Side-chain requirements of a nanobody directed at a cyanobacterial chromosome partitioning protein

The site on this chromosome partitioning protein from Cyanobacteriota posed a problem of mixed chemistry. Its helices and an adjoining loop placed leucine, isoleucine and methionine beside acidic and amide side chains, so a binder had to cover a hydrophobic surface while accommodating polar groups that are costly to strip of water.

Target sequence: MPQQVISIMANSGGVGKTTLTVNLAYQLAKKGKSVAMFGCDPNGSLTLFCGLDDPPPEKTLDYVLRSEFKGDYPLKPVWREHIKGVDACLGGLPLTNTTQRLVLDKRGAYLLADVLEDHPLPHDVVLIDCPGTIEQLHIAALSASTGVLITLKPEDKDLDAMAKLLEWISTTRSELRLKPAPEVIGIVPNGAKNRAMHRDNLGLSGIEGVIGLPEIMKQMEIPMFPTIKDGAYIANAAAAGLPLGLYRASDPSNQVYAKIAAAIIKEMT

Starting nanobody (VHH) sequence: QVQLVESGGGLVQAEGSLRLSCLVSGDIYGVLEMGWYRQAPGKQREFVARILLGFKPQYADSVRGRFTISKDNSKKTLYLQMGSLQPEDTAVYYCRLARRYDYWGQGTQVTVSS

A model of the two together, with the target as the first chain:
């Protein structure tokens, strides 16, 4: 069974990237898959959203990407009182040192890929929580990935940011000659509100001639997942350090996260 | 408001070439398609070429290999380079920008003589 290494990417801040990561990890674990989450964002919220304390700098992803790393991943169990098989390798501010090494190292683009090859993880799935906008850490994440999952708000500027991210992925995997080349698994519209702009961009206006994401993603041959509506329970779960499935099992957004998890598992068969 | 102004049409002999331009004005985010469509007399408007999400070109089968779509973001201009032109390419060519709203230019006439 091939390990899936999935980068969770966005190219706009505050679009729910880390929320998607933790909720996807939970749904994968509910389906019997072991998951490692990598906090690959210096400014990320993964620690908080997992209900964990900040690690010492030497117990982060920065250490994993150093030459002295010897396969002793600094993994923390997540939600162990509730579910088995979820671990996190936390990131944070120490990753600013990682960014410099990515620029200066001859193999900087491949550092994470090399580490995962030299020191295999036993997990079925690795989820990489990437920075909110394109930067050097995205290159390392992309090179290590078997697939990419993109999240965005259904707003005009976020559509533009997504288009730039898609172009960047296409160019970068070609320039680096990645083999196998990571594919975009799909896009996840997130934080939808009852607004005309959101309905139009999601193809829900019912007005002939209005072009939205579903039509374009179909033409691009990129799957589009169901939309995650903006909701207080999602935000409250994150603040409590819990996945939505533990915080409010009846919330319909759990079905979207479960559908994404099923798509990743399909790639393992 | 977004406005589109096409130019570069004209009369050309068969097997000739033309380059159409579409100048885009206005402030627009989230453009999903920038494209060219054409309408011959007595026929419905048909798709010619487009750029999806600002980077992925697509072509109608009838023009694949002969036409090239491109853009120059600094000049806010969409181009259609038309080569190996044939009389059946004779039409009014329209520039389109698509997002939540469709925007169309006034069109530019291309006439290919045999």
């Amino acid at each position: 069974m091939p390990q899936q290494v999935i980068s969770i990417m966005a190219n706009s801040g505050g679009v729910g990237k880390t929320t998607l990561t933790v909720n996807l990890a939970y749904q994968l674990a509910k389906k019997g898959k072991s998951v490692a989450m990598f906090g690959c964002d210096p400014n990320g919220s993964l620690t908080l959203f997992c209900g964990l304390d900040d690690p010492p700098p030497e117990k982060t992803l920065d250490y994993v990407l150093r030459s002295e790393f010897k396969g002793d991943y600094p993994l923390k169990p997540v939600w162990r009182e509730h579910i088995k098989g979820v671990d996190a390798c936390l990131g944070g501010l120490p990753l600013t040192n990682t960014t410099q090494r990515l620029v200066l190292d001859k193999r900087g683009a491949y550092l994470l890929a090399d580490v995962l090859e030299d020191h295999p993880l036993p997990h079925d799935v690795v989820l990489i929580d990437c920075p909110g906008t394109i930067e050097q850490l995205h290159i390392a994440a992309l090179s290590a990935s078997t697939g990419v999952l993109i999240t965005l708000k259904p707003e005009d500027k976020d559509l533009d940011a997504m288009a730039k991210l898609l172009e960047w992925i296409s160019t970068t995997r070609s320039e680096l000659r990645l083999k196998p080349a990571p594919e975009v698994i799909g896009i996840v519209p997130n934080g939808a509100k009852n607004r005309a702009m959101h309905r139009d961009n999601l193809g829900l206006s019912g007005i002939e001639g209005v072009i939205g994401l579903p039509e374009i993603m179909k033409q691009m041959e990129i799957p589009m997942f169901p939309t995650i509506k903006d909701g207080a329970y999602i935000a409250n779960a994150a603040a409590a350090g819990l996945p939505l499935g533990l915080y409010r099992a009846s919330d319909p957004s759990n079905q979207v996260y479960a559908k994404i998890a099923a798509a990743i598992i399909k790639e393992m068969t | 408001q977004v406005q589109l102004v096409e130019s570069g049409g004209g009369l050309v002999q068969a097997e000739g070439s033309l380059r159409l331009s579409c100048l885009v004005s206005g402030d627009i985010y989230g453009v999903l398609e920038m494209g060219w469509y054409r309408q011959a007399p007595g026929k419905q408007r048909e798709f010619v070429a487009r750029i999806l999400l600002g980077f992925k070109p697509q072509y109608a089968d009838s023009v694949r290999g002969r036409f090239t779509i491109s853009k120059d973001n600094s000049k806010k201009t969409l181009y259609l380079q038309m080569g190996s032109l044939q009389p059946e390419d004779t039409a009014v060519y329209y520039c389109r920008l698509a997002r939540r709203y469709d925007y169309w230019g006034q069109g530019t006439q291309v006439t290919v003589s045999s």

All structures and binding outcomes described here were predicted by computation, and none was measured experimentally. Residues are numbered sequentially along each chain, without an antibody numbering scheme. Each variant carried one swap in the binder and was compared with the parent sequence, meaning the best design up to that point.

1. The first variant had methionine in place of Arg99, a CDR3 residue that formed a salt bridge with the target's Asp156 and a backbone-to-backbone hydrogen bond with its Ile211. The swap was predicted to give a better binder and was carried forward. Met99 only grazed Ile211 in this model, while the binder's Arg100 gained packing against Asp156. These contacts did not readily explain the gain, although one arginine may have sufficed for that aspartate, leaving a neutral side chain easier to accommodate next door.

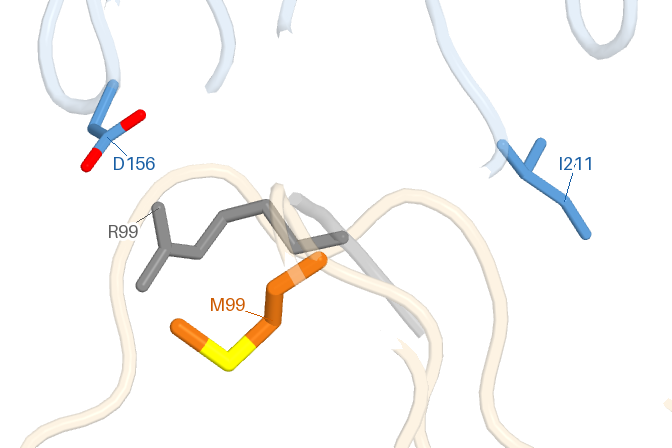
Methionine in place of Arg99 near target Asp156 and Ile211, with the old side chain in gray, the new one in orange and target residues in blue. Dashes in these pictures mark polar contacts in a single prediction; the text counts only contacts that most of the models share.

2. Arginine was placed at Gly30 in CDR1, where the backbone had hydrogen-bonded to the target's Asp160. This variant was predicted to fall far short of the parent sequence and was discarded. No reliable binding pose emerged, so new contacts could not be assigned. Despite the acidic surroundings, the close backbone approach probably left little room for a side chain.

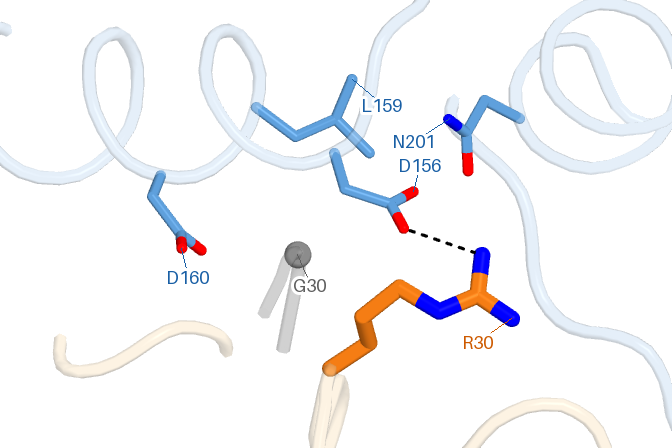
Arginine in place of Gly30, shown with target Asp156, Leu159, Asp160 and Asn201.

3. Lysine was introduced in place of Arg50, a CDR2 residue in marginal contact with the target's Gln219. The swap stabilized the modelled complex and entered the parent sequence. Lys50 formed a hydrogen bond with Gln219. Since the positive charge was conserved, the benefit probably lay in geometry, with the compact amino group reaching the glutamine more easily than the broad guanidinium had.

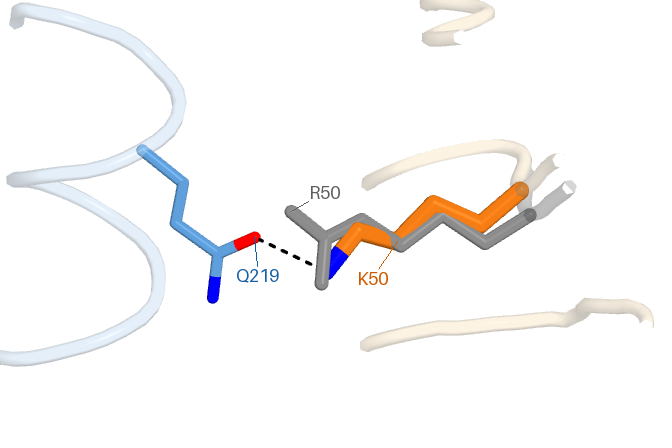
Lysine in place of Arg50, shown with target Gln219.

4. The next variant had arginine in place of Gln58, which hydrogen-bonded from CDR2 to the backbone of the target's Gln219. Predicted affinity was maintained, and the parent sequence was kept. Arg58 merely brushed target Gln219 and Met220. The original hydrogen bond thus seemed to contribute little, as is common where water can supply an equivalent partner.

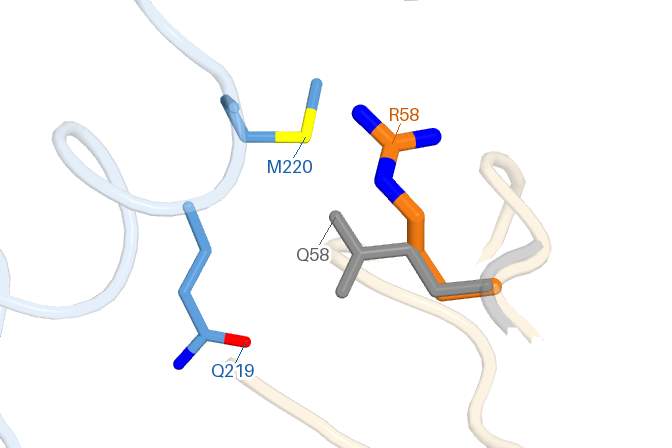
Arginine in place of Gln58, shown with target Gln219 and Met220.

5. Phenylalanine was tried in place of Tyr29, a CDR1 residue resting against the target's Lys157. The swap had no appreciable effect on predicted binding and was not adopted. Phe29 packed against both Asp156 and Lys157 of the target, which suggested that the tyrosine hydroxyl was dispensable.

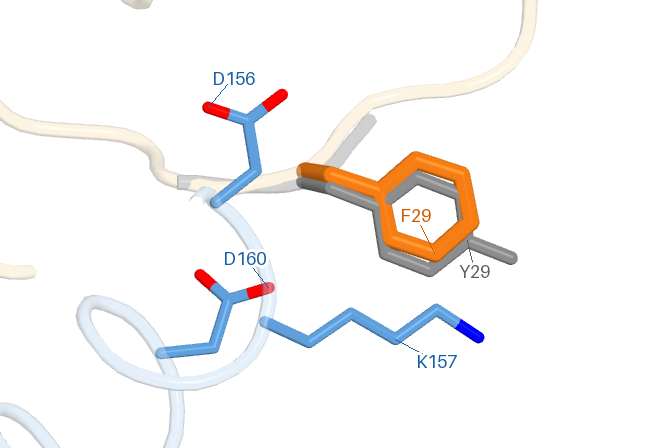
Phenylalanine in place of Tyr29, shown with target Asp156, Lys157 and Asp160.

6. Asparagine was put in place of Lys50, the CDR2 residue now hydrogen-bonded to the target's Gln219. This variant was expected to bind less avidly than the parent sequence, so lysine stayed. Asn50 hardly reached Gln219, and the binder's Gln58 traded its bond to that residue's backbone for another to the same glutamine. Asparagine was probably too short. Of the three residues examined here, only lysine made the hydrogen bond, and it ranked highest.

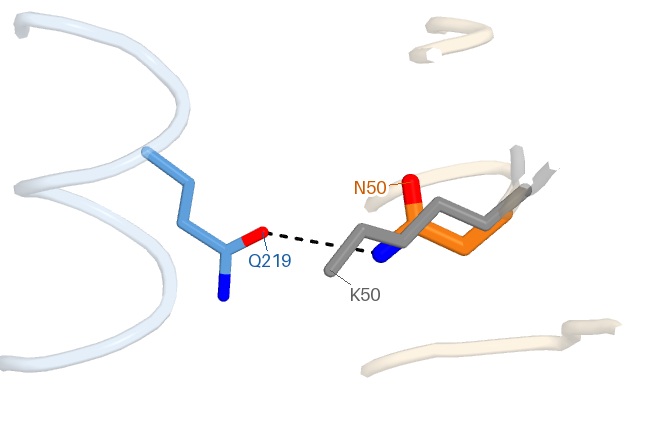
Asparagine in place of Lys50, shown with target Gln219.

7. Tyrosine was placed at Arg96, a CDR3 residue lightly touching Gly209 and Ile211 in the target's loop. The model indicated a poorer binder, and the swap was dropped. Tyr96 made no consistent contact with the target. The binder's Glu33 gained packing on Ile211 and a hydrogen bond to Gln219, while its Gln58 lost the bond to the Gln219 backbone. These mixed changes left the decline unexplained, though the arginine may have helped to shape CDR3.

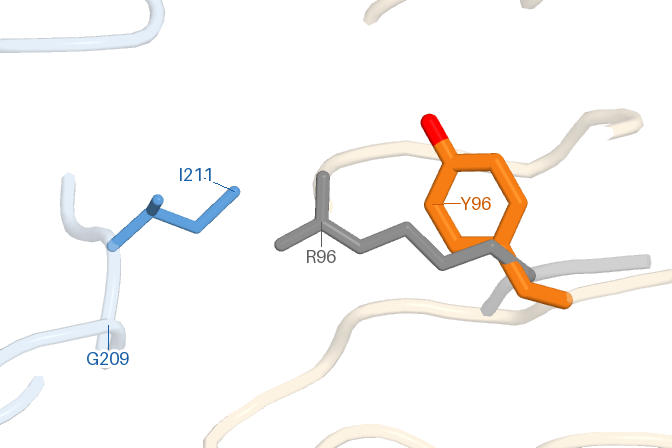
Tyrosine in place of Arg96, shown with target Gly209 and Ile211.

8. Serine was introduced in place of Tyr29, removing the CDR1 ring that lay on the target's Lys157. This variant was predicted to outbind the parent sequence and succeeded it. Ser29 only skimmed target Asp156, Lys157 and Asp160, but its neighbours rearranged. The binder's Leu32 moved from target Ile211 and Gly212 onto Leu159, and its Glu33 packed on Ile211 and hydrogen-bonded to Gln219, while its Val31 lost a backbone bond to Asp160. Because tyrosine and phenylalanine had performed alike, shedding the ring may have let CDR1 settle more favorably.

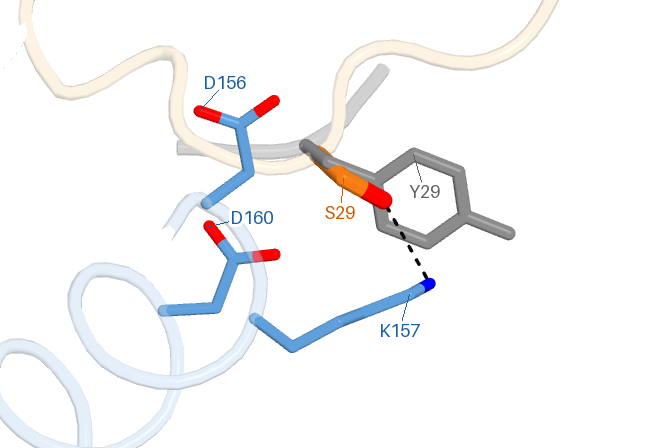
Serine in place of Tyr29, shown with target Asp156, Lys157 and Asp160.

9. Glutamine was tried in place of Asp102, which packed from CDR3 against the target's Gly209. The stability of the modelled complex was essentially unchanged, and aspartate was retained. Gln102 kept the packing and added a hydrogen bond to the Gly209 backbone, but the binder's Leu32 and Glu33 lost their packing on target Ile216 and Ile211, respectively. The gain and losses may have cancelled.

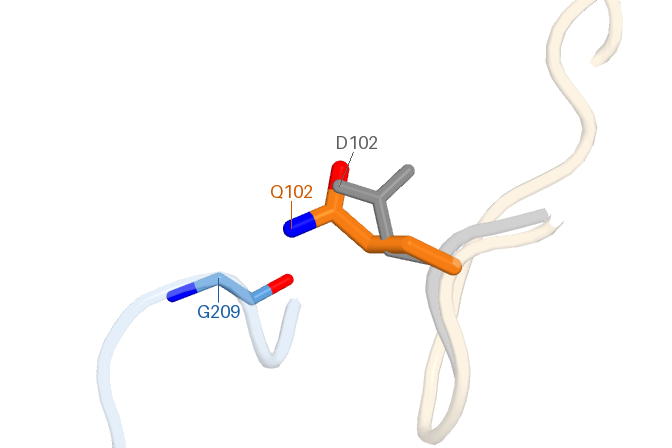
Glutamine in place of Asp102, shown with target Gly209.

10. Valine was put in place of Arg100, a CDR3 residue that formed salt bridges with the target's Asp156 and Asp200 and packed against both and against Met197. Predicted affinity decreased sharply, and the variant was discarded. Val100 packed only on Asp200. The binder's Leu32 shifted from target Leu159 back to Ile211 and Gly212, and its Glu33 lost contact with Ile211 and Gln219. A short, neutral side chain presumably could neither span the two aspartates nor offset their charge.

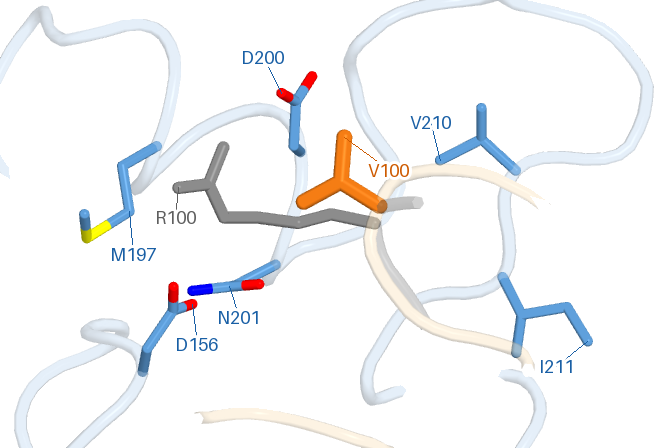
Valine in place of Arg100, shown with target Asp156, Met197, Asp200, Asn201, Val210 and Ile211.

11. Alanine was placed at Leu53, a CDR2 residue nestled among the target's Ala163, Leu166, Ile216, Met217 and Met220. The swap was computed to be strongly unfavorable and was not kept. The variant yielded no dependable pose. A methyl group probably could not fill this hydrophobic patch, implying that the leucine served as an anchor.

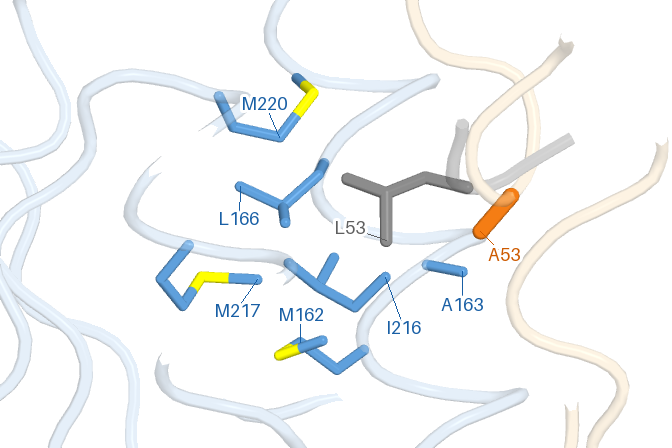
Alanine in place of Leu53, with the variant laid onto the parent's pose beside target Met162, Ala163, Leu166, Ile216, Met217 and Met220.

12. Proline was introduced in place of Gly30, whose backbone in CDR1 now hydrogen-bonded to the target's Asp160 and to the backbone of its Asp156. This variant was expected to bind far less avidly than the parent sequence and was set aside. Pro30 packed on target Asp156 and Leu159 but made neither bond. The binder's Ser29 bonded to Asp160 instead and its Tyr101 met target Val210, while its Leu32 moved from Leu159 to Ile211 and its Glu33 lost its contacts. Proline lacks an amide hydrogen, but the similar result with arginine suggested a broader need for glycine's small size or conformational freedom.

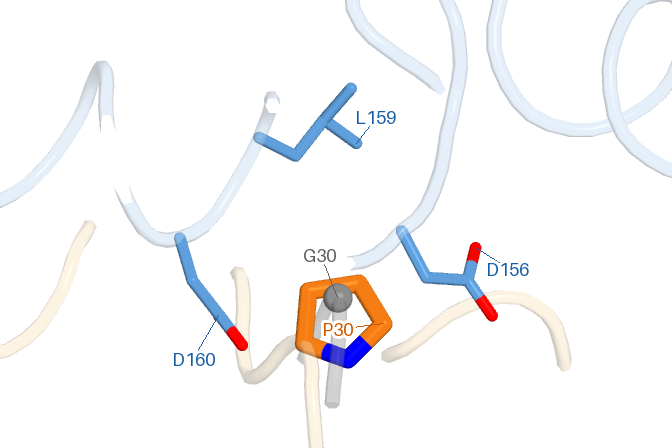
Proline in place of Gly30, shown with target Asp156, Leu159 and Asp160.

13. Methionine was tried in place of Phe55, a CDR2 residue packed against the target's Leu166 and Glu167. The prediction was for a much poorer binder, so phenylalanine remained. Met55 lay against target Gln219 and Met220 instead, while the binder's Leu53 lost contact with Leu166 and its Glu33 with Ile211. Hydrophobicity alone seemed insufficient, perhaps because the rigid ring had held CDR2 against the helix.

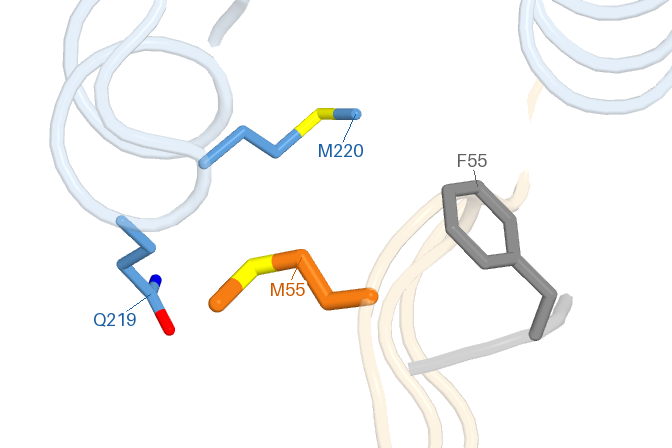
Methionine in place of Phe55 near target Gln219 and Met220, with the parent binder laid onto the variant's pose.

14. Serine was put in place of Arg100, the CDR3 residue that bridged the target's Asp156 and Asp200 and packed on its Met197. This variant was predicted to underperform the parent sequence by a wide margin and was discarded. Ser100 hydrogen-bonded to target Asn201, but the salt bridges vanished, as did the contacts of the binder's Glu33 and a backbone bond between its Met99 and target Ile211. With valine and serine both faring badly, the position appeared to need length, positive charge or both.

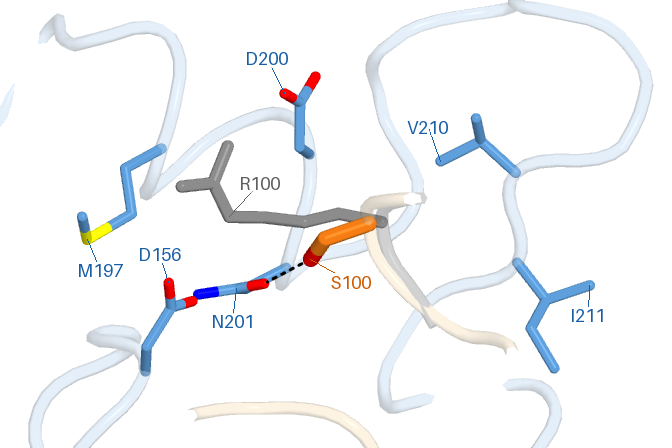
Serine in place of Arg100, shown with target Asp156, Met197, Asp200, Asn201, Val210 and Ile211.

The best design overall was variant 8, which combined methionine in place of Arg99, lysine in place of Arg50 and serine in place of Tyr29. It was predicted to bind far better than the starting nanobody, with a confidently modelled interface.

Final sequence: QVQLVESGGGLVQAEGSLRLSCLVSGDISGVLEMGWYRQAPGKQREFVAKILLGFKPQYADSVRGRFTISKDNSKKTLYLQMGSLQPEDTAVYYCRLAMRYDYWGQGTQVTVSS

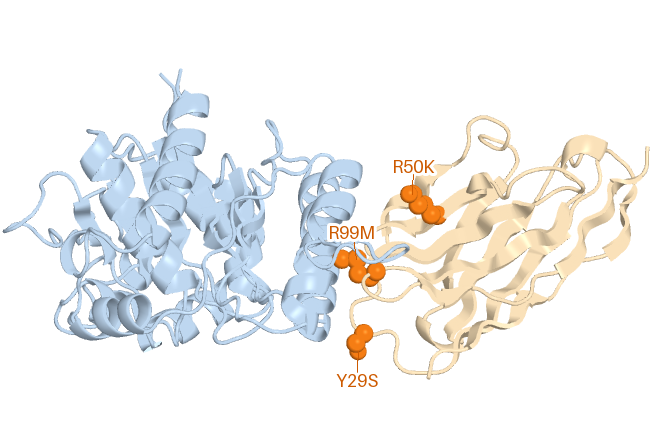
The whole final complex, with the target in pale blue, the binder in pale orange and the side chains that differ from the start as orange spheres.

Taken together, the predictions favored a binder that met each part of the site with matching chemistry. On the hydrophobic surface, they favored leucine at binder position 53 and an aromatic ring at 55, against target Leu166. Methionine was preferred to arginine at 99, and in the final model it packed on target Leu159, Ile211, Gly212, Leu213 and Ile216. On the polar side, they favored arginine at binder position 100 to span target Asp156 and Asp200, lysine at 50 to reach Gln219, and glycine at 30 for a close backbone approach to Asp156 and Asp160. A small serine was preferred to a ring at 29, while positions 58 and 102 tolerated the polar swaps tried. The changes to avoid, according to these predictions, were replacing Gly30, shortening the side chains at 50, 53 or 100, exchanging the ring at 55 for a flexible chain, and putting tyrosine in place of Arg96.